Mutating an antibody Fv against a bacterial archease domain-containing protein

The target is an archease domain-containing protein from bacteria: MNAASGHPNEGGVMETGQASATREARPWGEHLARGPEHWVRGRGRSLEEAFEQAAVALCALVVDRDAVEVREEAELVCEATELDRLLADWLRAVVHKMASRHLLFRCFAVRMDGTRLFGHAFGEPWDRERHPSARDVRGVSLVGTRVCQGADGLWTAECEVEL

The starting Fv, numbered sequentially along its heavy (HC) and light (LC) chains, is: VH: EVQLQESGPSLVKPSQTLSLTCSVTGVSITLYNKNWIRKFPGNKFEYMGYIKPSGDTYYNPSLKSRISFTRDTSKNQFYLKLNSVTTEDTATYYCAIGNLFIWGAGTTVTVSS VL: DVVMTQSPVSLPVSLGDQASISCRSSQSLVDEDGDTDLHWFLQKPGQSPKLLIYKVSYRFSGVPDRFSGSGSGTDFTFKISRVEAEDLGVYFCFQSLQDPITFGGGTKLEIK

Structure prediction before any mutation:
Amino acid sequence: MNAASGHPNEGGVMETGQASATREARPWGEHLARGPEHWVRGRGRSLEEAFEQAAVALCALVVDRDAVEVREEAELVCEATELDRLLADWLRAVVHKMASRHLLFRCFAVRMDGTRLFGHAFGEPWDRERHPSARDVRGVSLVGTRVCQGADGLWTAECEVEL
Amino acid sequence: EVQLQESGPSLVKPSQTLSLTCSVTGVSITLYNKNWIRKFPGNKFEYMGYIKPSGDTYYNPSLKSRISFTRDTSKNQFYLKLNSVTTEDTATYYCAIGNLFIWGAGTTVTVSS
Amino acid sequence: DVVMTQSPVSLPVSLGDQASISCRSSQSLVDEDGDTDLHWFLQKPGQSPKLLIYKVSYRFSGVPDRFSGSGSGTDFTFKISRVEAEDLGVYFCFQSLQDPITFGGGTKLEIK
């Protein structure tokens, strides 16, 4: 989140060594080319940001994110003792909520407390006219799911997604 | 840290309009439901309603269309107006955000002559 | 409106005791996702309400393990395994399944 009161998860552009001069990498999500399936990755300065951005990247596989407005919020809860499992469960919960409530999400806020993840998902009901090319996610794979923190302190959360 | 603070008059005369402001720091209100709840003497809470991120509102029918909510996301504030108050509207008024509530500190409003 | 009935109204305890509070709803609180939309909060004297348990049994962030919730359908229980001085105050249940959100009448936890 940037310094202004604003949207939880816009991702970022690089800066420098003091608070403003040490560029805090803006959190971001990305898609990886690794064989026939889709891979999503979230990155951020915290575990929470990485999980948020992994979910953003997942939702970008479903629909053009720019076409999704925030009209509602939904809550998600996951619990697992291992971070790889927690990430997979988090992304599965997002997929399940989209399917069960017919929602599309634009952004997320995640808080973690020990082995529990509290998530907020923000978006709107799927609308045939605004979201004509939205598609389903079939699953999230635990194999290959990876959560780690690099030497630079940057967290990475990546997962294979089946469309 | 997310904080909500209610502000407005502590005393309002019957038949007047009660206006309250909720000021929020630590998070943008744009994405969250914005709620008003009041607590009567005797620990009785009453949910007054919400504004969704879309701007759509819900008002508790018990307030008989006397209330309206508005927001100003550029100030990170949202507002309550309650018309035609009576002594039965004497309560502590809370603002809250989210579906499970992060509550403000509350402001006590007395309605009397 | 969904009626929420809470008992007891007052619960005197000694420190270290277990405390148990009942909440009943006039109808099932199970939502379309299969979750049960029953939650608990505490208000200490002079303080804002604080969420403790949501969706029956999930502890909110920062809430100690001695707090727990259980139940299903229309009958719910909130427990404190070992009461501490900081736990004193009034506990409330509430439901968020149907608008308007409705609250129990409160249970005052106090020292004998």

All structures and binding effects here, however plausible, are computed rather than measured.

1. Q: HC L31 rests against target P8, V70, C107 and F122, and HC Y32 against H120 and F122. Does the HC L31M/Y32P candidate show enhanced affinity over the starting baseline? A: No, predicted affinity is greatly diminished. No reliable pose emerges; proline may distort the loop, but either mutation could be responsible.

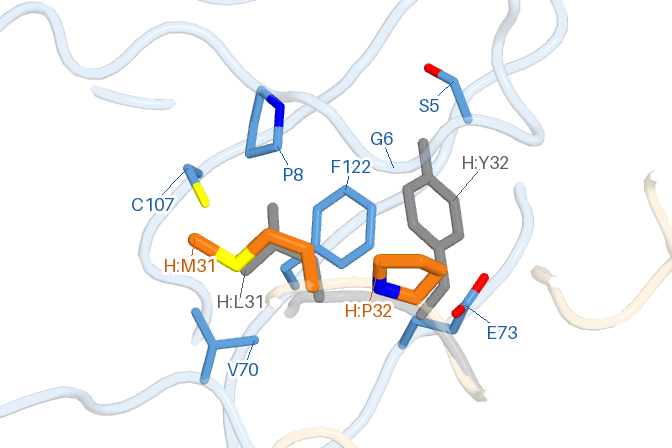
HC L31M and Y32P near target P8, V70 and F122, with old side chains gray, new ones orange and target residues blue. Here and below, any dashes link polar atoms that lie close in one sampled model; the text goes by what most predictions agree on, which may be fewer bonds.

2. Q: HC Y32 touches target H120 and F122, while LC R59 lies against the similarly charged target R116. Would HC Y32A with LC R59E help or hurt the interaction? A: Hurt, badly, in the prediction. The binding geometry is uncertain. Any benefit of reversing the charge may be outweighed by shrinking tyrosine to alanine.

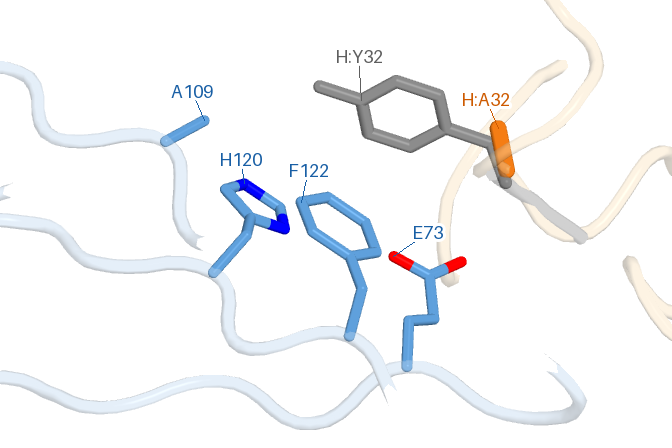
HC Y32A, overlaid on the baseline pose, near target H120 and F122.

3. Q: HC L31 sits among target P8, V70, C107 and F122, and LC D35 grazes target K97. Is HC L31I with LC D35G neutral for binding? A: No, it is predicted to be very detrimental. The Fv cannot be placed confidently. Isoleucine's different branching might fit poorly, or glycine might loosen the LC loop.

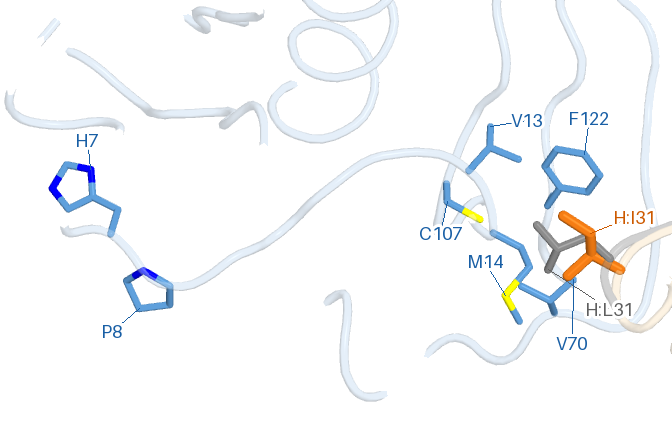
HC L31I near target P8, V70, C107 and F122.

4. Q: HC S54 leans on target R71, and LC F60 brushes target R111 and D113. Relative to the baseline, does HC S54D with LC F60K bind more tightly or more loosely? A: Far more loosely, as modelled. Aspartate beside arginine looks attractive, but there is no dependable pose to explain the result.

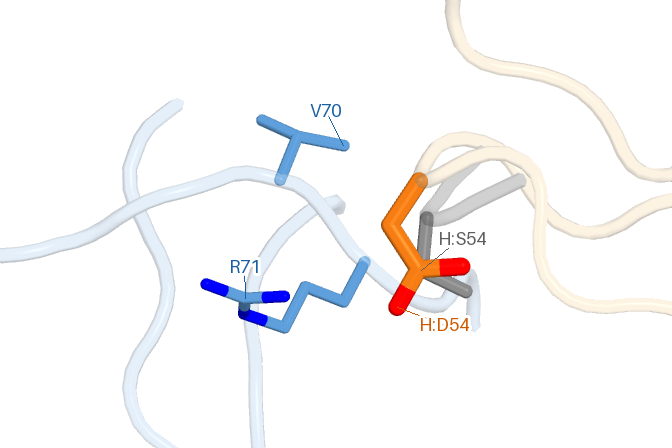
HC S54D beside target V70 and R71.

5. Q: HC S28 has no consistent partner, whereas HC Y32 meets target H120 and F122. Does HC S28I/Y32H enhance affinity? A: No, computed affinity falls sharply. The new contacts are unresolved; histidine may pack less well than tyrosine, though the isoleucine could also matter.

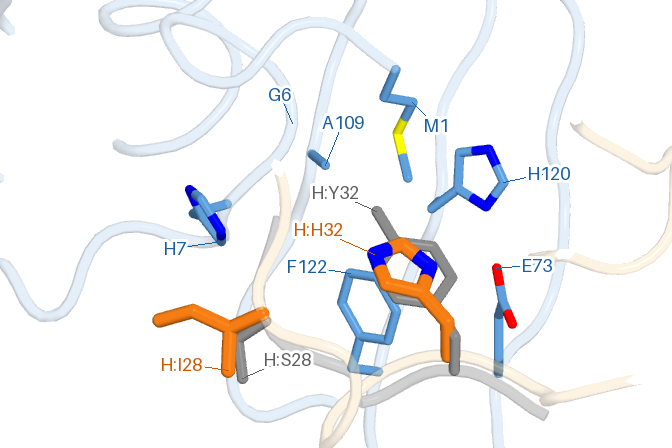
HC S28I and Y32H with target H7, H120 and F122.

6. Q: Would HC Y32K with LC F60L help or hurt, given that the tyrosine contacts target H120 and F122 and the phenylalanine skims target R111 and D113? A: Hurt, with a large predicted loss. No convincing complex forms in the model. Placing a charge against target F122 is one plausible cost.

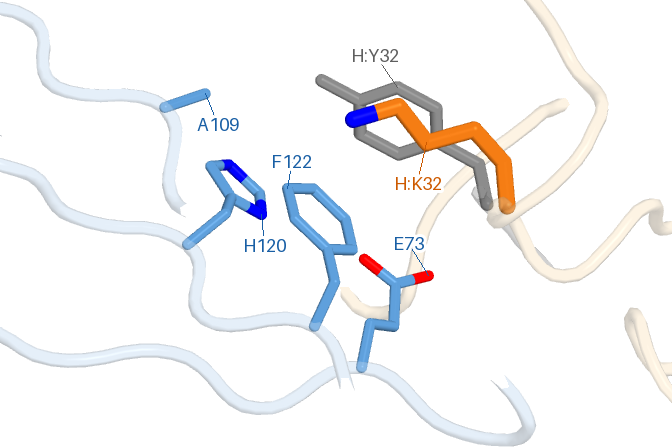
HC Y32K, overlaid on the baseline pose, near target E73, H120 and F122.

7. Q: HC G98 only just reaches target E73, as LC S61 does target D113. Is HC G98S with LC S61G a neutral change? A: No, it is predicted to be beneficial, and both mutations enter the baseline. HC S98 hydrogen-bonds to target H120, while LC G61 remains peripheral. The pose shifts: HC N99 loses packing and a hydrogen bond with target E73, and LC D33 loses packing against target R101. The new hydroxyl plausibly helps, although it is not tested alone.

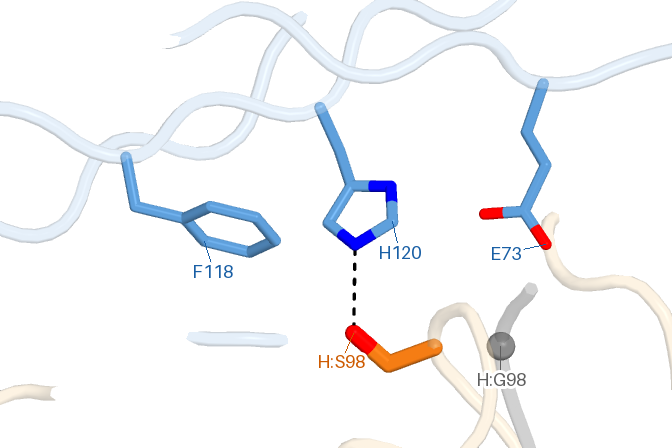
HC G98S near target E73, F118 and H120.

8. Q: HC K52 now forms a salt bridge with target E72, and HC S54 touches target R71, their backbones hydrogen-bonded. Is the HC K52W/S54D candidate a tighter or a looser binder? A: Much looser, by prediction. Its placement is unreliable. Removing a positive charge and adding a negative one probably suits the acidic target E72 and E73 poorly.

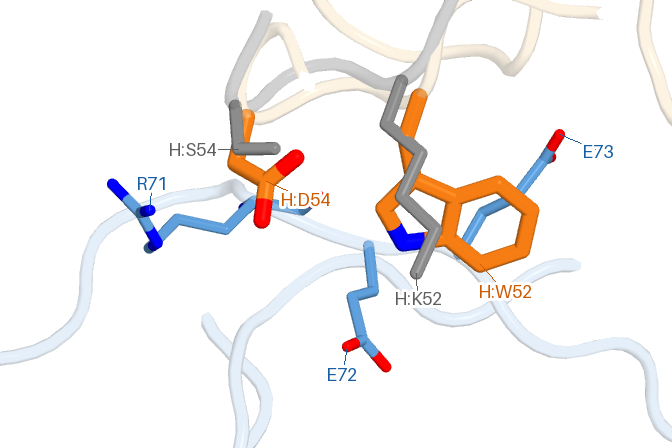
HC K52W and S54D, overlaid on the baseline pose, beside target R71, E72 and E73.

9. Q: HC Y32 lies against target F122, and HC P53 against V70, R71 and E72. Does HC Y32T/P53E show enhanced affinity over the baseline? A: No, expected affinity is greatly diminished. No trustworthy pose is found. Glutamate may repel target E72 and sacrifice proline's rigidity, while threonine offers less packing surface.

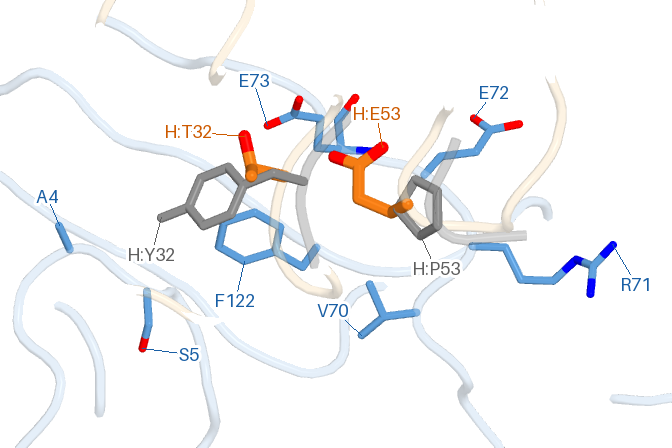
HC Y32T and P53E, overlaid on the baseline pose, near target V70, R71, E72 and F122.

10. Q: HC Y32 contacts target F122, and HC S98 hydrogen-bonds to target H120. Would HC Y32I/S98Y help or hurt? A: Neither, really: predicted binding is similar, and the baseline stays. Isoleucine still reaches F122, and the new tyrosine lies against target R111 and H120. An aromatic ring at HC 32 thus seems dispensable, at least in this pairing.

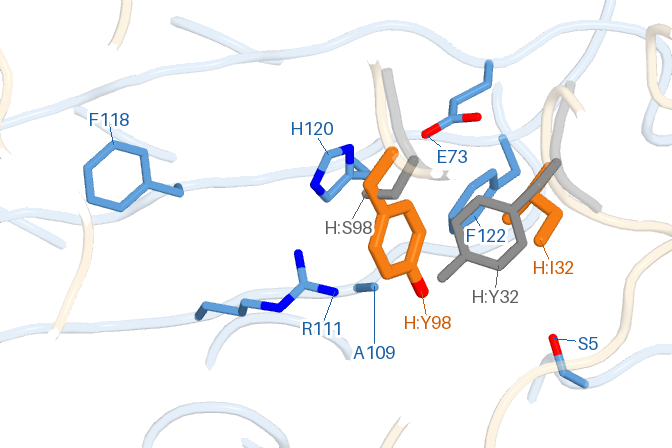
HC Y32I and S98Y near target R111, H120 and F122.

11. Q: HC N99 touches and hydrogen-bonds to target E75; LC D33 forms a salt bridge with target K97 and a hydrogen bond with S100. Is HC N99H with LC D33Q neutral? A: Yes, about neutral as computed, and neither is kept. Histidine contacts target E73, E75 and H120. Glutamine retains the S100 bond and lies along H96 and K97. Added packing may offset the lost salt bridges, including that between LC E32 and target R101.

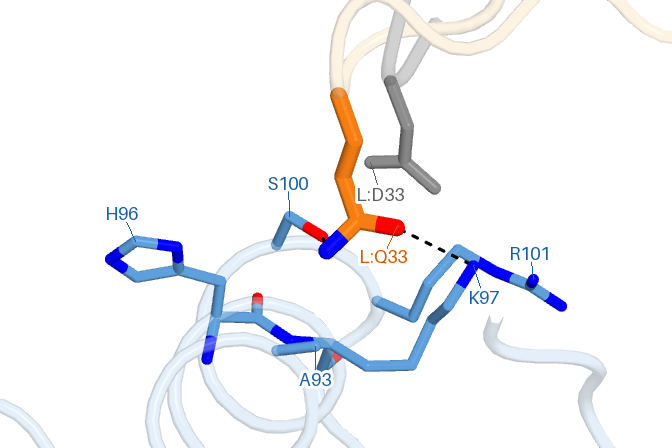
LC D33Q beside target H96, K97, S100 and R101.

12. Q: HC S98 bonds to target H120, and LC D33 to target K97 and S100. Does HC S98Y with LC D33T make a tighter or a looser binder? A: Far looser, the prediction says, with no well-defined pose. Threonine may lack both aspartate's charge and glutamine's reach, though the tyrosine could also fit badly without HC Y32I.

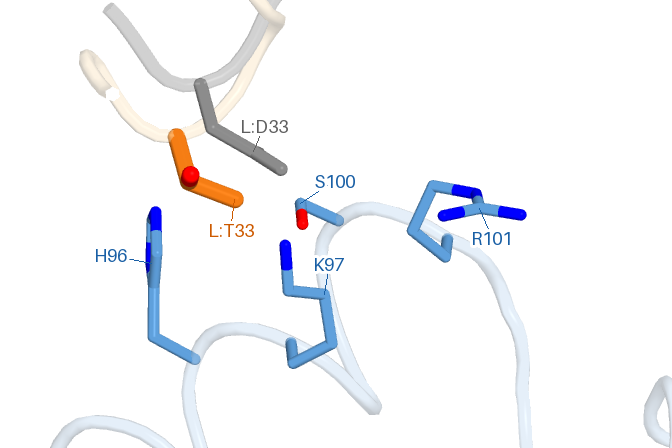
LC D33T near target H96, K97, S100 and R101.

13. Q: HC N33 touches target E73 and bonds to it through its own backbone; HC N99 touches and hydrogen-bonds to target E75. Does HC N33K/N99V enhance affinity? A: Yes, predicted affinity is greatly enhanced, and this becomes the baseline. Lysine keeps the backbone bond, while valine rests on E75 and bonds to it through the main chain. HC S98 gains a hydrogen bond to E73 and contact with E75, HC Y32 reaches E73, and HC L31 leaves target C107. Valine may settle the loop against this acidic strand, and lysine may complement its charge, though it shows no salt bridge. Their contributions cannot be separated.

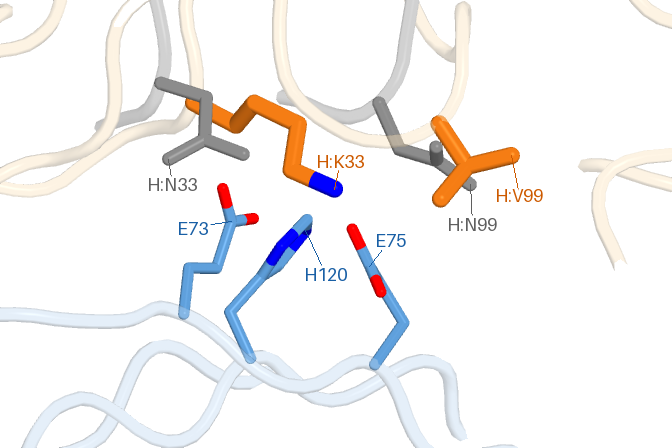
HC N33K and N99V with target E73, E75 and H120.

14. Q: HC S54 contacts target R71, backbone bonded to backbone, and LC Y54 covers target V77 and F118. Would HC S54R with LC Y54V help or hurt? A: Hurt, according to the model. Arginine gains a salt bridge to target E69 but loses the backbone bond, and valine reaches only F118. HC P53 also leaves target E72, and LC E32 loses its salt bridge to target R101. These losses probably outweigh the gain.

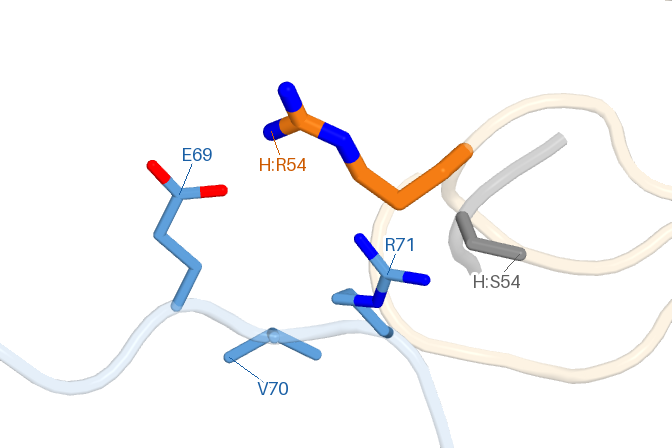
HC S54R beside target E69, V70 and R71.

15. Q: HC L31 sits on target V70 and F122, and HC S54 pairs with the backbone of target R71. Is HC L31Y/S54Y neutral for binding? A: No, it is computed to be detrimental. HC Y31 adds contacts with target H7, P8, E10 and C107, and HC Y54 hydrogen-bonds to target E69. However, the backbone pairing disappears and HC P53 lifts off target R71 and E72, suggesting that the extra bulk unseats this loop.

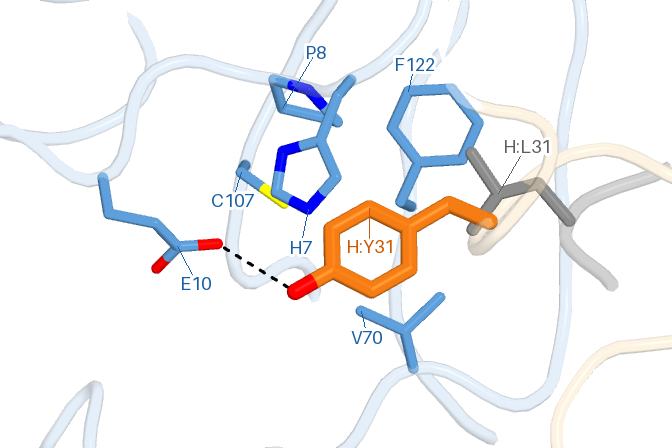
HC L31Y among target H7, P8, E10, V70, C107 and F122.

16. Q: The HC K33 backbone bonds to target E73, while HC S98 bonds to E73 and touches E75. Relative to the baseline, is HC K33G/S98Y tighter or looser? A: Much looser, as predicted. Glycine preserves the backbone bond, but tyrosine trades serine's contacts for target H120. HC V99 loses its bond to target E75, and HC Y32 and F101 lose packing on E73 and E75 respectively. Added bulk, lost charge or both may weaken the hold on this strand.

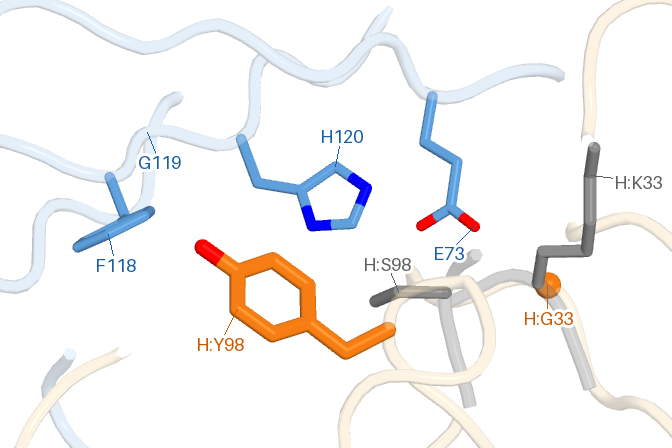
HC K33G and S98Y near target E73, F118 and H120, with the baseline overlaid on the new pose.

17. Q: LC G61 lightly brushes target R111, D113 and F118, and LC L97 makes no lasting contact. Does LC G61S/L97V show enhanced affinity? A: No, predicted affinity is comparable, and the baseline stands. Neither position gains contacts, and LC D33 loses packing on target H96. Tolerance of the restored serine hints that HC G98S matters more in candidate 7.

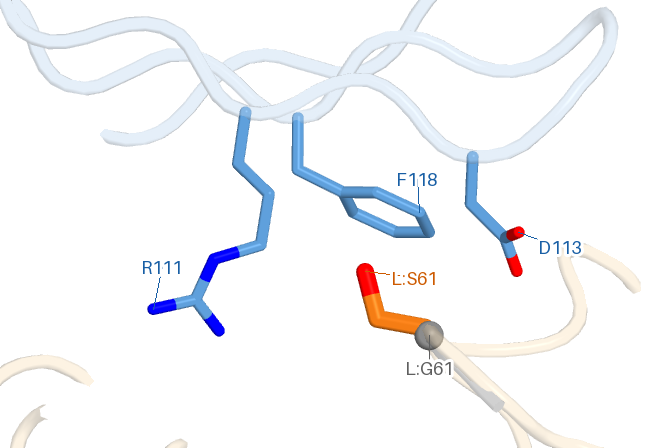
LC G61S near target R111, D113 and F118.

The best design overall is candidate 13, which carries HC N33K, G98S and N99V plus LC S61G and is predicted to bind far better than the start: VH: EVQLQESGPSLVKPSQTLSLTCSVTGVSITLYKKNWIRKFPGNKFEYMGYIKPSGDTYYNPSLKSRISFTRDTSKNQFYLKLNSVTTEDTATYYCAISVLFIWGAGTTVTVSS VL: DVVMTQSPVSLPVSLGDQASISCRSSQSLVDEDGDTDLHWFLQKPGQSPKLLIYKVSYRFGGVPDRFSGSGSGTDFTFKISRVEAEDLGVYFCFQSLQDPITFGGGTKLEIK

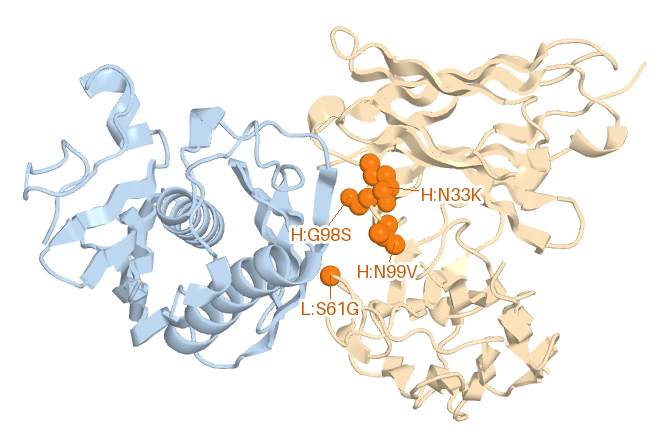
The final complex, with the target pale blue, the binder pale orange and side chains that differ from the start as orange spheres.

The predictions favor a close, hydrogen-bonded fit along target R71 to E75. Compact HC S98 and V99 accompany HC K33 at target E73 and E75, positive HC K52 pairs with E72, and small HC P53 and S54 sit against R71. Nonpolar surfaces flank this stretch: HC L31 and Y32 cover target V70 and F122, HC F101 meets H120, and LC Y54, Y58 and F60 cover V77 and F118. Acidic LC D31, E32 and D33 complement the target helix bearing K97 and R101.

Because the mutations come in pairs, what to avoid is less certain. The predictions disfavor bulky or acidic residues at HC 54, replacing HC L31, and proline, small or polar substitutes for HC Y32. Tyrosine at HC 98 is tolerated only alongside HC Y32I. Extra side-chain contacts appear to be a poor trade when they cost backbone hydrogen bonds.